# Mutating a nanobody against a Methanomicrobiaceae zinc-binding protein

An aspartate at the end of a loop, just ahead of a strand bearing a tyrosine and a histidine, marked the nanobody's site. The target was a zinc-binding protein from Methanomicrobiaceae, or possibly one domain of it. Every structure and binding effect here was computed, not measured.

Target: MTDDESPVVLVTCSGISNTGKCTTRAAVQLRQRNPDLIDYHIAASGEGSMAVLEGLDPGSLRVIVIDGCEDFCGRKKAEQCGLVPAGHVVATDCGVVKSGMDEPKFADIEALCRAVKTKMHR

Starting nanobody: QVQLVESGGGSAQPGGSLRLSCAVSGSDIGTFPLGWFRQAPGKQRELVARIGRGRPRRNYADSVKGRFTISRDNGWNTVYLQSNSLKPEDSAVYYCNVIRWPEDSPDYEFYWGQGTQVTVSS

In silico complex, binder last:
Amino acid sequence: MTDDESPVVLVTCSGISNTGKCTTRAAVQLRQRNPDLIDYHIAASGEGSMAVLEGLDPGSLRVIVIDGCEDFCGRKKAEQCGLVPAGHVVATDCGVVKSGMDEPKFADIEALCRAVKTKMHR
Amino acid sequence: QVQLVESGGGSAQPGGSLRLSCAVSGSDIGTFPLGWFRQAPGKQRELVARIGRGRPRRNYADSVKGRFTISRDNGWNTVYLQSNSLKPEDSAVYYCNVIRWPEDSPDYEFYWGQGTQVTVSS
């Protein structure tokens, strides 16, 4: 796979629960620490976020969905927008425990980032 | 204040070439997503070419693949569109687009130039 073939798009749940906040924090951290890996980021709650993909063929994108829990808000948003995920990571599958609207723990953000990076290598 | 100024438009004969330039001031284009759109009279704006944020991944409209090349020059803070093998259907106003992507947020800022006319005689 060449770097010029498919832009990489992260789609996050970005909800207000601790697990949803964890998806946003993970995506930001991935972007900051890995500037060459991610071309676009879409938050499921973001009204204008799809504008960044205007004119791009959905089939030309490598889409990684990051959900906080089994509500799958990020995956639902991706499907609503015609995007087909190449990978799907769920924070509660990575050991993150639902705890209301608490701020996510650093260790949980790190665990989620590691899981996402593993999917990006495949 | 971010400003985009397109140049390089004009008239061409079928099969000719034009090199469009977009000079950006007020912000370093750095790793931001960059693009060229076009709009012909009475038609919707369409994406012509895009460079994503990561390792530069390029996407082109099917109608221009193999003929047009998008590039960036960070030293001159400029984005280019090399438009070869021009056809009458390429006639349109071409707009440069820069998407400023804040480091700590998925909230994109969209900037557009005023456009440069390309006219390809029939």
């Amino acid at each position: 796979m060449t770097d010029d073939e498919s832009p990489v798009v992260l789609v996050t749940c970005s909800g207000i629960s601790n697990t949803g906040k964890c998806t946003t924090r993970a995506a930001v951290q991935l972007r900051q620490r890995n500037p060459d890996l991610i071309d676009y980021h879409i938050a499921a709650s973001g009204e204008g976020s799809m504008a960044v993909l205007e004119g791009l063929d959905p089939g030309s994108l490598r889409v990684i969905v990051i959900d906080g829990c089994e509500d799958f808000c990020g995956r639902k948003k991706a499907e609503q927008c015609g995007l087909v995920p190449a990978g799907h990571v769920v924070a509660t599958d990575c050991g993150v425990v639902k705890s209301g609207m608490d701020e996510p723990k650093f260790a949980d953000i790190e665990a989620l980032c590691r899981a996402v990076k593993t999917k990006m290598h495949r | 204040q971010v400003q985009l100024v397109e140049s390089g438009g004009g008239s061409a004969q079928p099969g000719g070439s034009l090199r469009l330039s977009c000079a950006v001031s007020g912000s370093d284009i750095g790793t931001f997503p960059l693009g060229w759109f076009r709009q012909a009279p009475g038609k919707q704006r369409e994406l012509v070419a895009r460079i994503g944020r990561g390792r530069p991944r390029r996407n082109y409209a099917d109608s221009v693949k193999g003929r047009f090349t998008i590039s960036r020059d960070n030293g001159w803070n400029t984005v280019y569109l090399q438009s070869n093998s021009l056809k009458p259907e390429d006639s349109a106003v071409y707009y440069c687009n820069v998407i400023r992507w804040p480091e700590d947020s998925p909230d994109y800022e969209f900037y557009w130039g005023q456009g440069t006319q390309v006219t390809v005689s029939s």

In the starting model, that aspartate, target Asp39, formed a salt bridge with Arg57 of the binder's CDR2 loop. CDR3 lay across target Arg31, Tyr40, His41 and Val52, while the framework met target Glu54. Each step mutated the best design so far.

## Step 1: tryptophan 101 to tyrosine, tyrosine 108 to alanine

This CDR3 pair ranked higher and was kept. Tyr101 retained packing against target Arg31, Tyr40 and His41, and took over Tyr108's hydrogen bond to the His41 backbone. Ala108 only grazed target Val52. One aromatic side chain apparently now did much of the work of two.

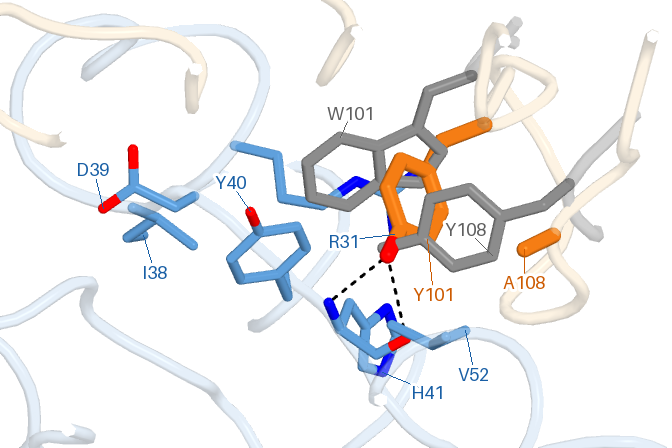
Tryptophan 101 to tyrosine and tyrosine 108 to alanine, with old side chains gray, new ones orange, and target residues including Arg31, Tyr40 and His41 blue. Here and below, any dashes link polar atoms that lie close in one sampled model; the description keeps to bonds found in a majority of the models.

## Step 2: proline 56 to arginine, aspartate 104 to glycine

The variant ranked about level and was not kept. In CDR2, Arg56 turned a glancing contact with target Glu5 into a salt bridge and a backbone hydrogen bond, while position 104 stayed peripheral. The added bonds brought no evident advantage.

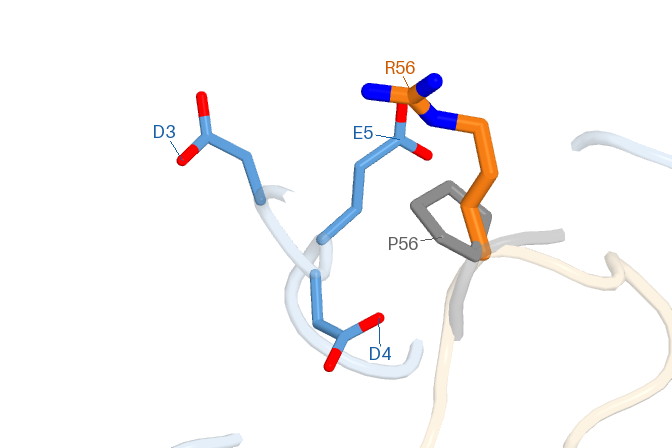
Proline 56 to arginine, beside target Asp3, Asp4 and Glu5.

## Step 3: arginine 50 to proline, proline 56 to leucine

These CDR2 mutations scored far below the best design so far, and the nanobody could not be placed reliably. Arg50 had rested against target Tyr40 and Leu56, whereas Pro56 had hardly made contact. Proline at 50 may have removed that packing and distorted the backbone.

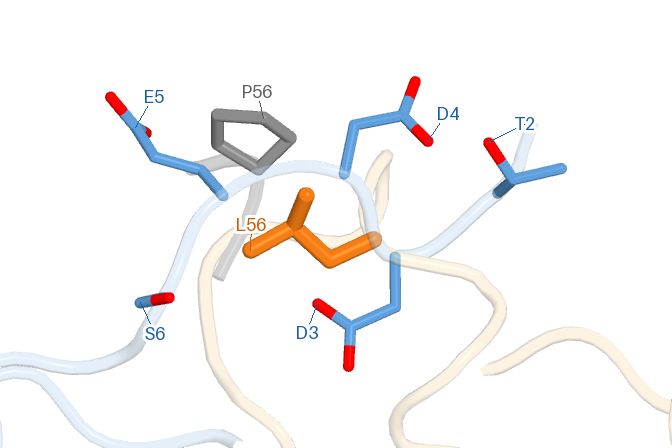
Proline 56 to leucine, laid onto the earlier design's pose near target Thr2 through Ser6.

## Step 4: arginine 50 to leucine, arginine 57 to serine

The result was a much poorer predicted binder, again without a dependable pose. The replaced arginines had supplied packing on target Tyr40 and Leu56 and salt bridges to target Glu5 and Asp39. Losing two positive charges plausibly suited this acidic surface badly.

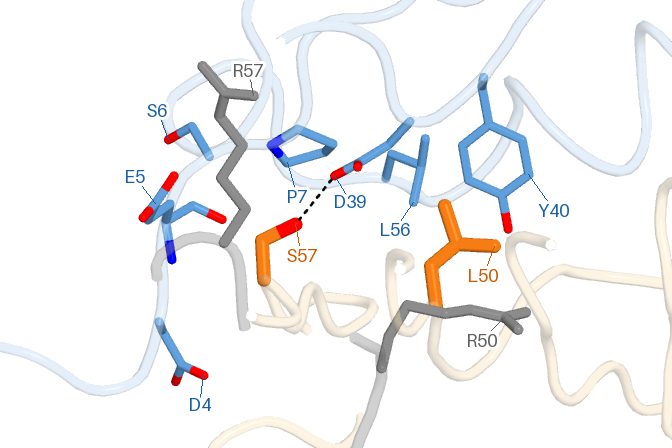
Arginine 50 to leucine and arginine 57 to serine, near target Glu5, Asp39 and Tyr40.

## Step 5: proline 33 to lysine, phenylalanine 110 to valine

Together these were predicted to impair binding. In CDR1, Lys33 traded packing on target Tyr40 for a salt bridge with Asp39. The smaller Val110 reached target Ala51 but no longer Val52. The new charge pair may not have repaid the lost nonpolar contact.

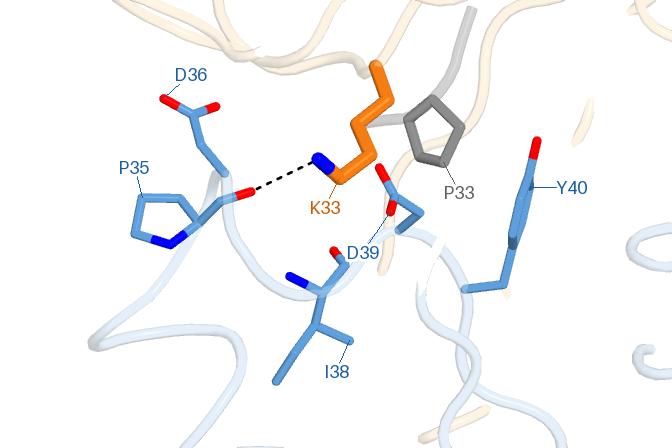
Proline 33 to lysine, with target Pro35, Asp39 and Tyr40.

## Step 6: arginine 57 to serine, proline 106 to methionine

Predicted binding was essentially unchanged, and neither mutation was kept. Ser57 replaced arginine's network with a hydrogen bond to target Asp39. Met106 kept proline's contact with target Thr24 and shifted toward Ala27 and His41. This suggested that Leu50 was the larger problem in step 4, although Met106 could have compensated here.

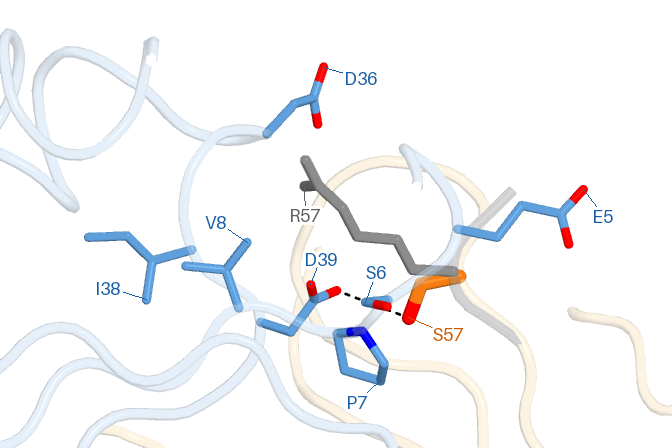
Arginine 57 to serine, near target Glu5, Pro7 and Asp39.

## Step 7: arginine 53 to proline, proline 56 to arginine

This combination was expected to be a stronger binder and was carried forward. Arg53 had sat close to target Arg31, and Pro53 removed that likely repulsion while still contacting target Pro35 and Asp39. Arg56 merely brushed target Asp3 and Asp4. Binder Arg50 also gained hydrogen bonds to the target backbone, so charge relief was only one possible cause.

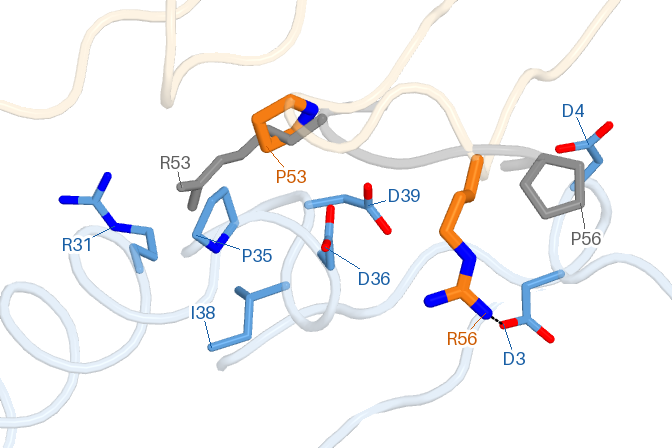
Arginine 53 to proline and proline 56 to arginine, with target Asp4, Arg31, Pro35 and Asp39.

## Step 8: arginine 57 to histidine, tyrosine 101 to aspartate

The design ranked far lower. His57 hydrogen-bonded to target Asp39 but lost the salt bridge. Asp101 paired with target Arg31, giving up the contact with Tyr40 and the bond to the His41 backbone. A complementary charge seemed a poor substitute for the ring, though either mutation could have contributed.

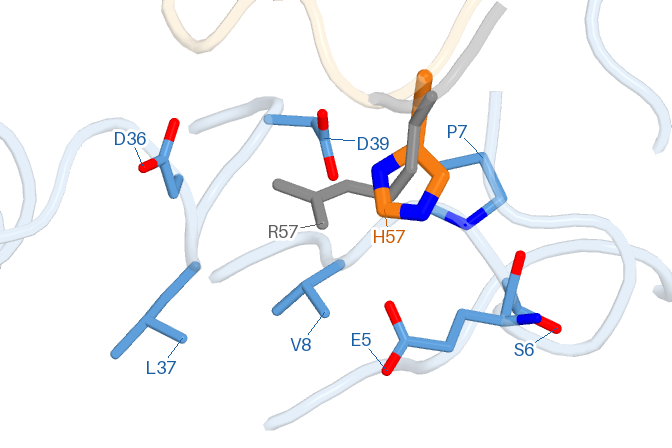
Arginine 57 to histidine, beside target Glu5, Ser6, Pro7 and Asp39.

## Step 9: glycine 52 to asparagine, proline 102 to asparagine

The two asparagines gave a poorer predicted binder. Asn52 bonded to target Asp39, which glycine had scarcely reached, and position 102 stayed marginal. Binder Arg50 and Asn59 both lost target Leu56. Glycine and proline may have been supporting the loop shapes.

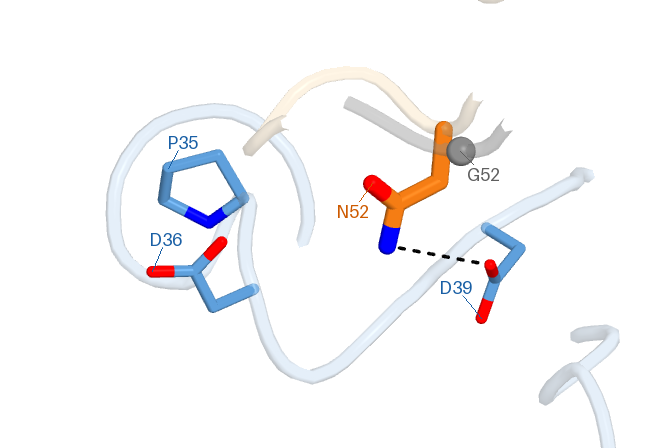
Glycine 52 to asparagine, near target Pro35, Asp36 and Asp39.

## Step 10: arginine 50 to methionine, phenylalanine 110 to arginine

This variant scored below the best design so far. Met50 still met target Tyr40 but lacked arginine's hydrogen bonds to the Val52 and Glu54 backbone. Arg110 bonded to the backbone of target Ala51 and Val52 instead of packing against them, probably a poorer match for that nonpolar patch.

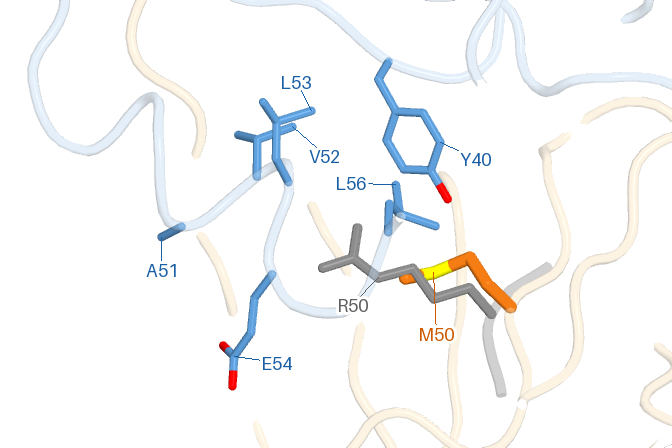
Arginine 50 to methionine, with target Tyr40, Val52, Glu54 and Leu56.

## Step 11: arginine 100 to valine, phenylalanine 110 to proline

These CDR3 mutations were predicted to improve binding, and both were kept. Position 100 made no lasting contact before or after, and Pro110 held target Ala51 but lost Val52, so local contacts did not explain the gain. The effect may have been indirect: binder Arg50 exchanged its bonds to the target backbone for a salt bridge with Asp39, a hydrogen bond to Tyr40 and packing on Pro7.

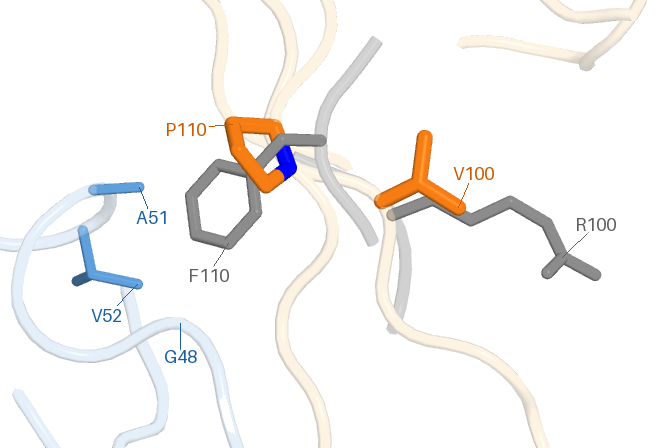
Arginine 100 to valine and phenylalanine 110 to proline, with target Gly48, Ala51 and Val52.

## Step 12: isoleucine 99 to phenylalanine, proline 110 to asparagine

A much weaker binder was expected from this pair. Phe99 spread beyond target Val52 onto Ser49 and Ala51, while Asn110 nearly let go of Ala51. Binder Arg50 lost its new bonds to target Asp39 and Tyr40, which perhaps outweighed the extra packing.

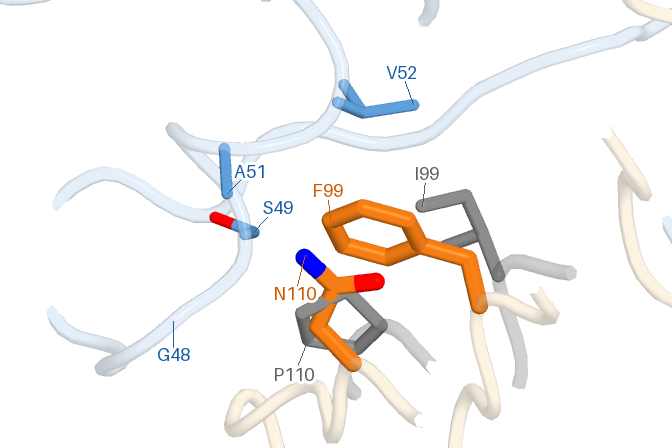
Isoleucine 99 to phenylalanine and proline 110 to asparagine, near target Ser49, Ala51 and Val52.

## Step 13: proline 53 to tyrosine, glycine 54 to isoleucine

The bulkier CDR2 ranked far lower. Tyr53 reached target Arg31 and Asp39, but Ile54 replaced glycine's backbone hydrogen bond to target Pro35 with packing. Binder Arg50 again lost its bonds to target Asp39 and Tyr40. The loop may have needed its compact residues to hold its shape.

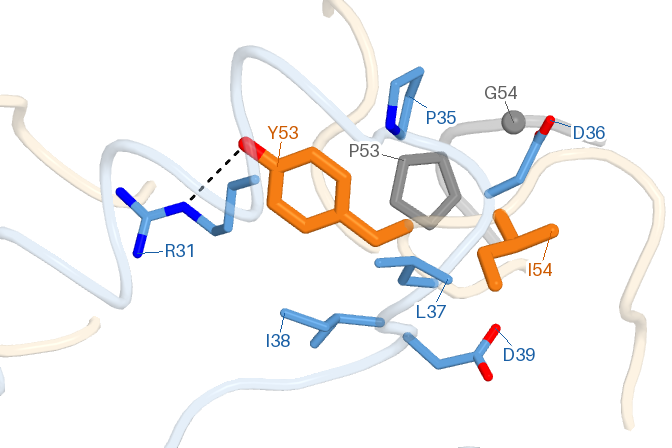
Proline 53 to tyrosine and glycine 54 to isoleucine, beside target Arg31, Pro35 and Asp39.

## Step 14: arginine 50 to leucine, tyrosine 101 to serine

These mutations were predicted to impair binding severely, and no trustworthy pose emerged. Arg50 had engaged target Asp39 and Tyr40, and Tyr101 had covered target Arg31, Tyr40 and His41. Both loops probably lost their hold on the central strand at once.

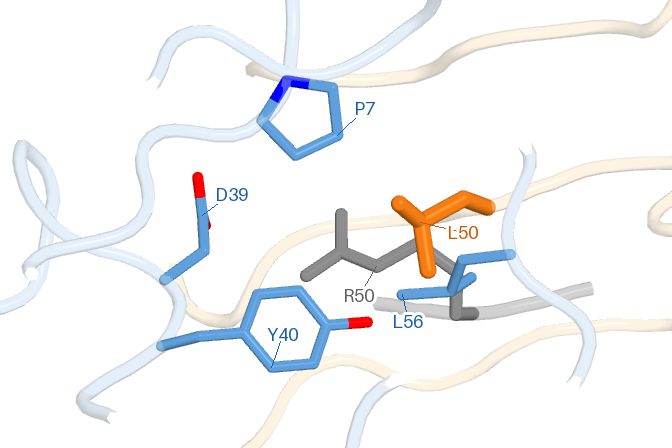
Arginine 50 to leucine, with target Pro7, Asp39, Tyr40 and Leu56.

## Step 15: isoleucine 99 to valine, proline 106 to valine

The double valine variant ranked lower. Val99 still contacted target Val52, while position 106 moved from target Gly46 to Thr24 and Ala43. Binder Asp107 lost its packing on target Glu47 and framework contacts shifted, suggesting a less favorable seating.

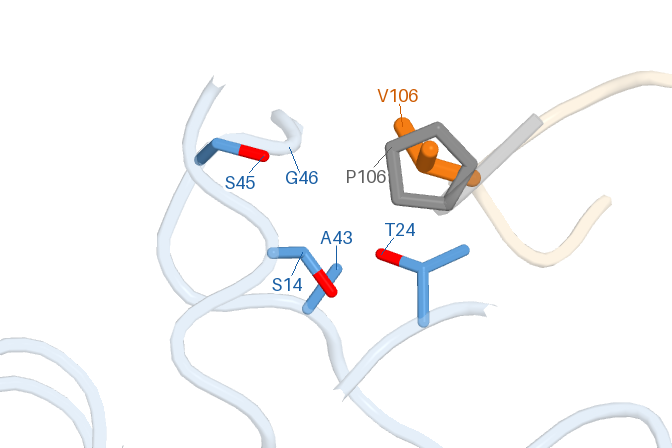
Proline 106 to valine, near target Thr24, Ala43 and Gly46.

## Step 16: arginine 50 to valine, arginine 57 to lysine

This design was expected to be a weaker binder. Val50 touched target Leu56 instead of Pro7, Asp39 and Tyr40. Lys57 kept the salt bridge to target Asp39 but not to Glu5, in keeping with lysine's more limited capacity to bridge several partners.

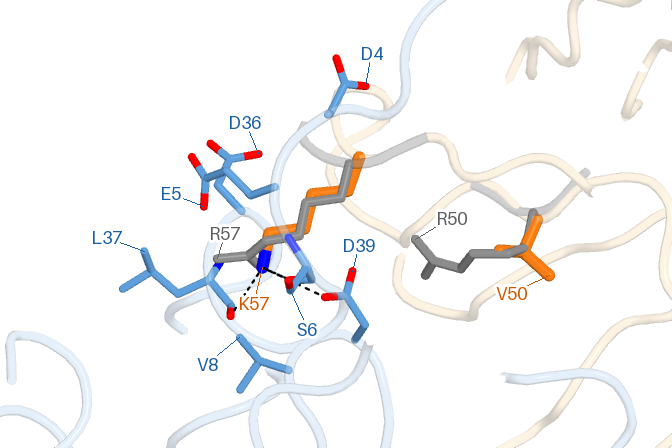
Arginine 50 to valine and arginine 57 to lysine, with target Glu5, Leu37 and Asp39.

## Step 17: threonine 31 to aspartate, tyrosine 101 to glutamine

The pair scored far below the best design so far. Binder position 31 remained at the fringe. Gln101 preserved the hydrogen bond to the target His41 backbone but lost the ring's packing, and binder Arg50 lost its bonds to target Asp39 and Tyr40. The hydrogen bond alone appeared insufficient.

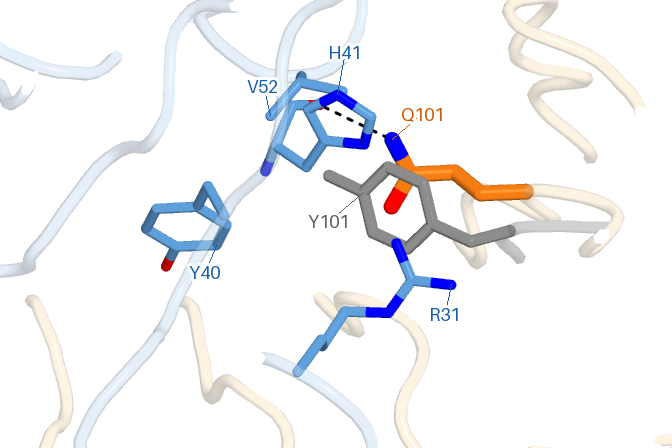
Tyrosine 101 to glutamine, beside target Arg31, Tyr40 and His41.

## Step 18: glycine 54 to tyrosine, arginine 58 to glutamine

These CDR2 changes made a poorer predicted binder. Tyr54 leaned on target Asp36 but lost the backbone bond to Pro35, and Gln58 lost the backbone bonds to target Asp4. The side-chain changes seemed to have disturbed main-chain pairing.

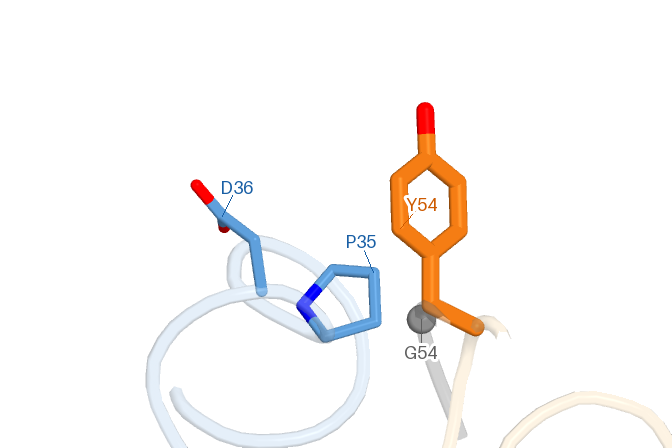
Glycine 54 to tyrosine, with target Pro35 and Asp36.

## The resulting design and the target's preferences

The best design overall came from step 11 and ranked far higher than the start. It carried Pro53, Arg56, Val100, Tyr101, Ala108 and Pro110.

Final nanobody: QVQLVESGGGSAQPGGSLRLSCAVSGSDIGTFPLGWFRQAPGKQRELVARIGPGRRRRNYADSVKGRFTISRDNGWNTVYLQSNSLKPEDSAVYYCNVIVYPEDSPDAEPYWGQGTQVTVSS

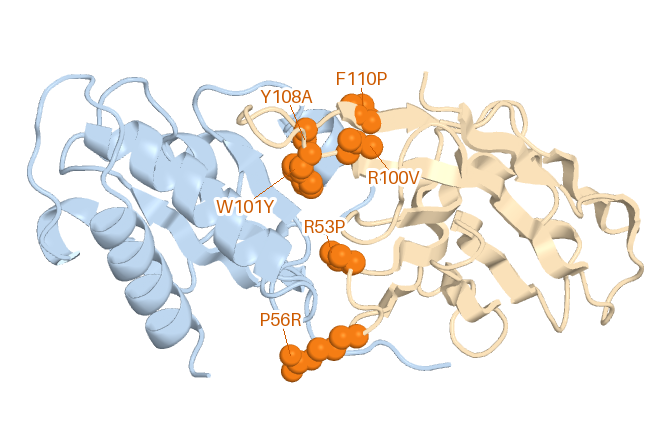
The whole final complex, with the target pale blue, the binder pale orange and side chains that differ from the start as orange spheres.

Because mutations came in pairs, single-position preferences remained inferences. The predictions favored a positively charged CDR2 facing target Glu5 and Asp39. Binder Arg50 stood out, as every variant replacing it ranked lower. Binder Arg57 made a broad network, although serine was tolerated there in one pairing. Compact Pro53 and Gly54 suited the loop around target Pro35.

In CDR3, the predictions favored tyrosine at 101, combining ring packing on target Arg31, Tyr40 and His41 with a hydrogen bond to the strand's backbone. Nonpolar Ile99 and Pro110 covered target Val52 and Ala51, while framework Phe37 and Arg45, never varied, met target Glu54.

The predictions argued against nonaromatic residues at binder position 101, bulk at 54 and, more tentatively, positive charge at 53 beside target Arg31. They also disfavored new salt bridges or hydrogen bonds gained at the cost of existing packing on target Tyr40.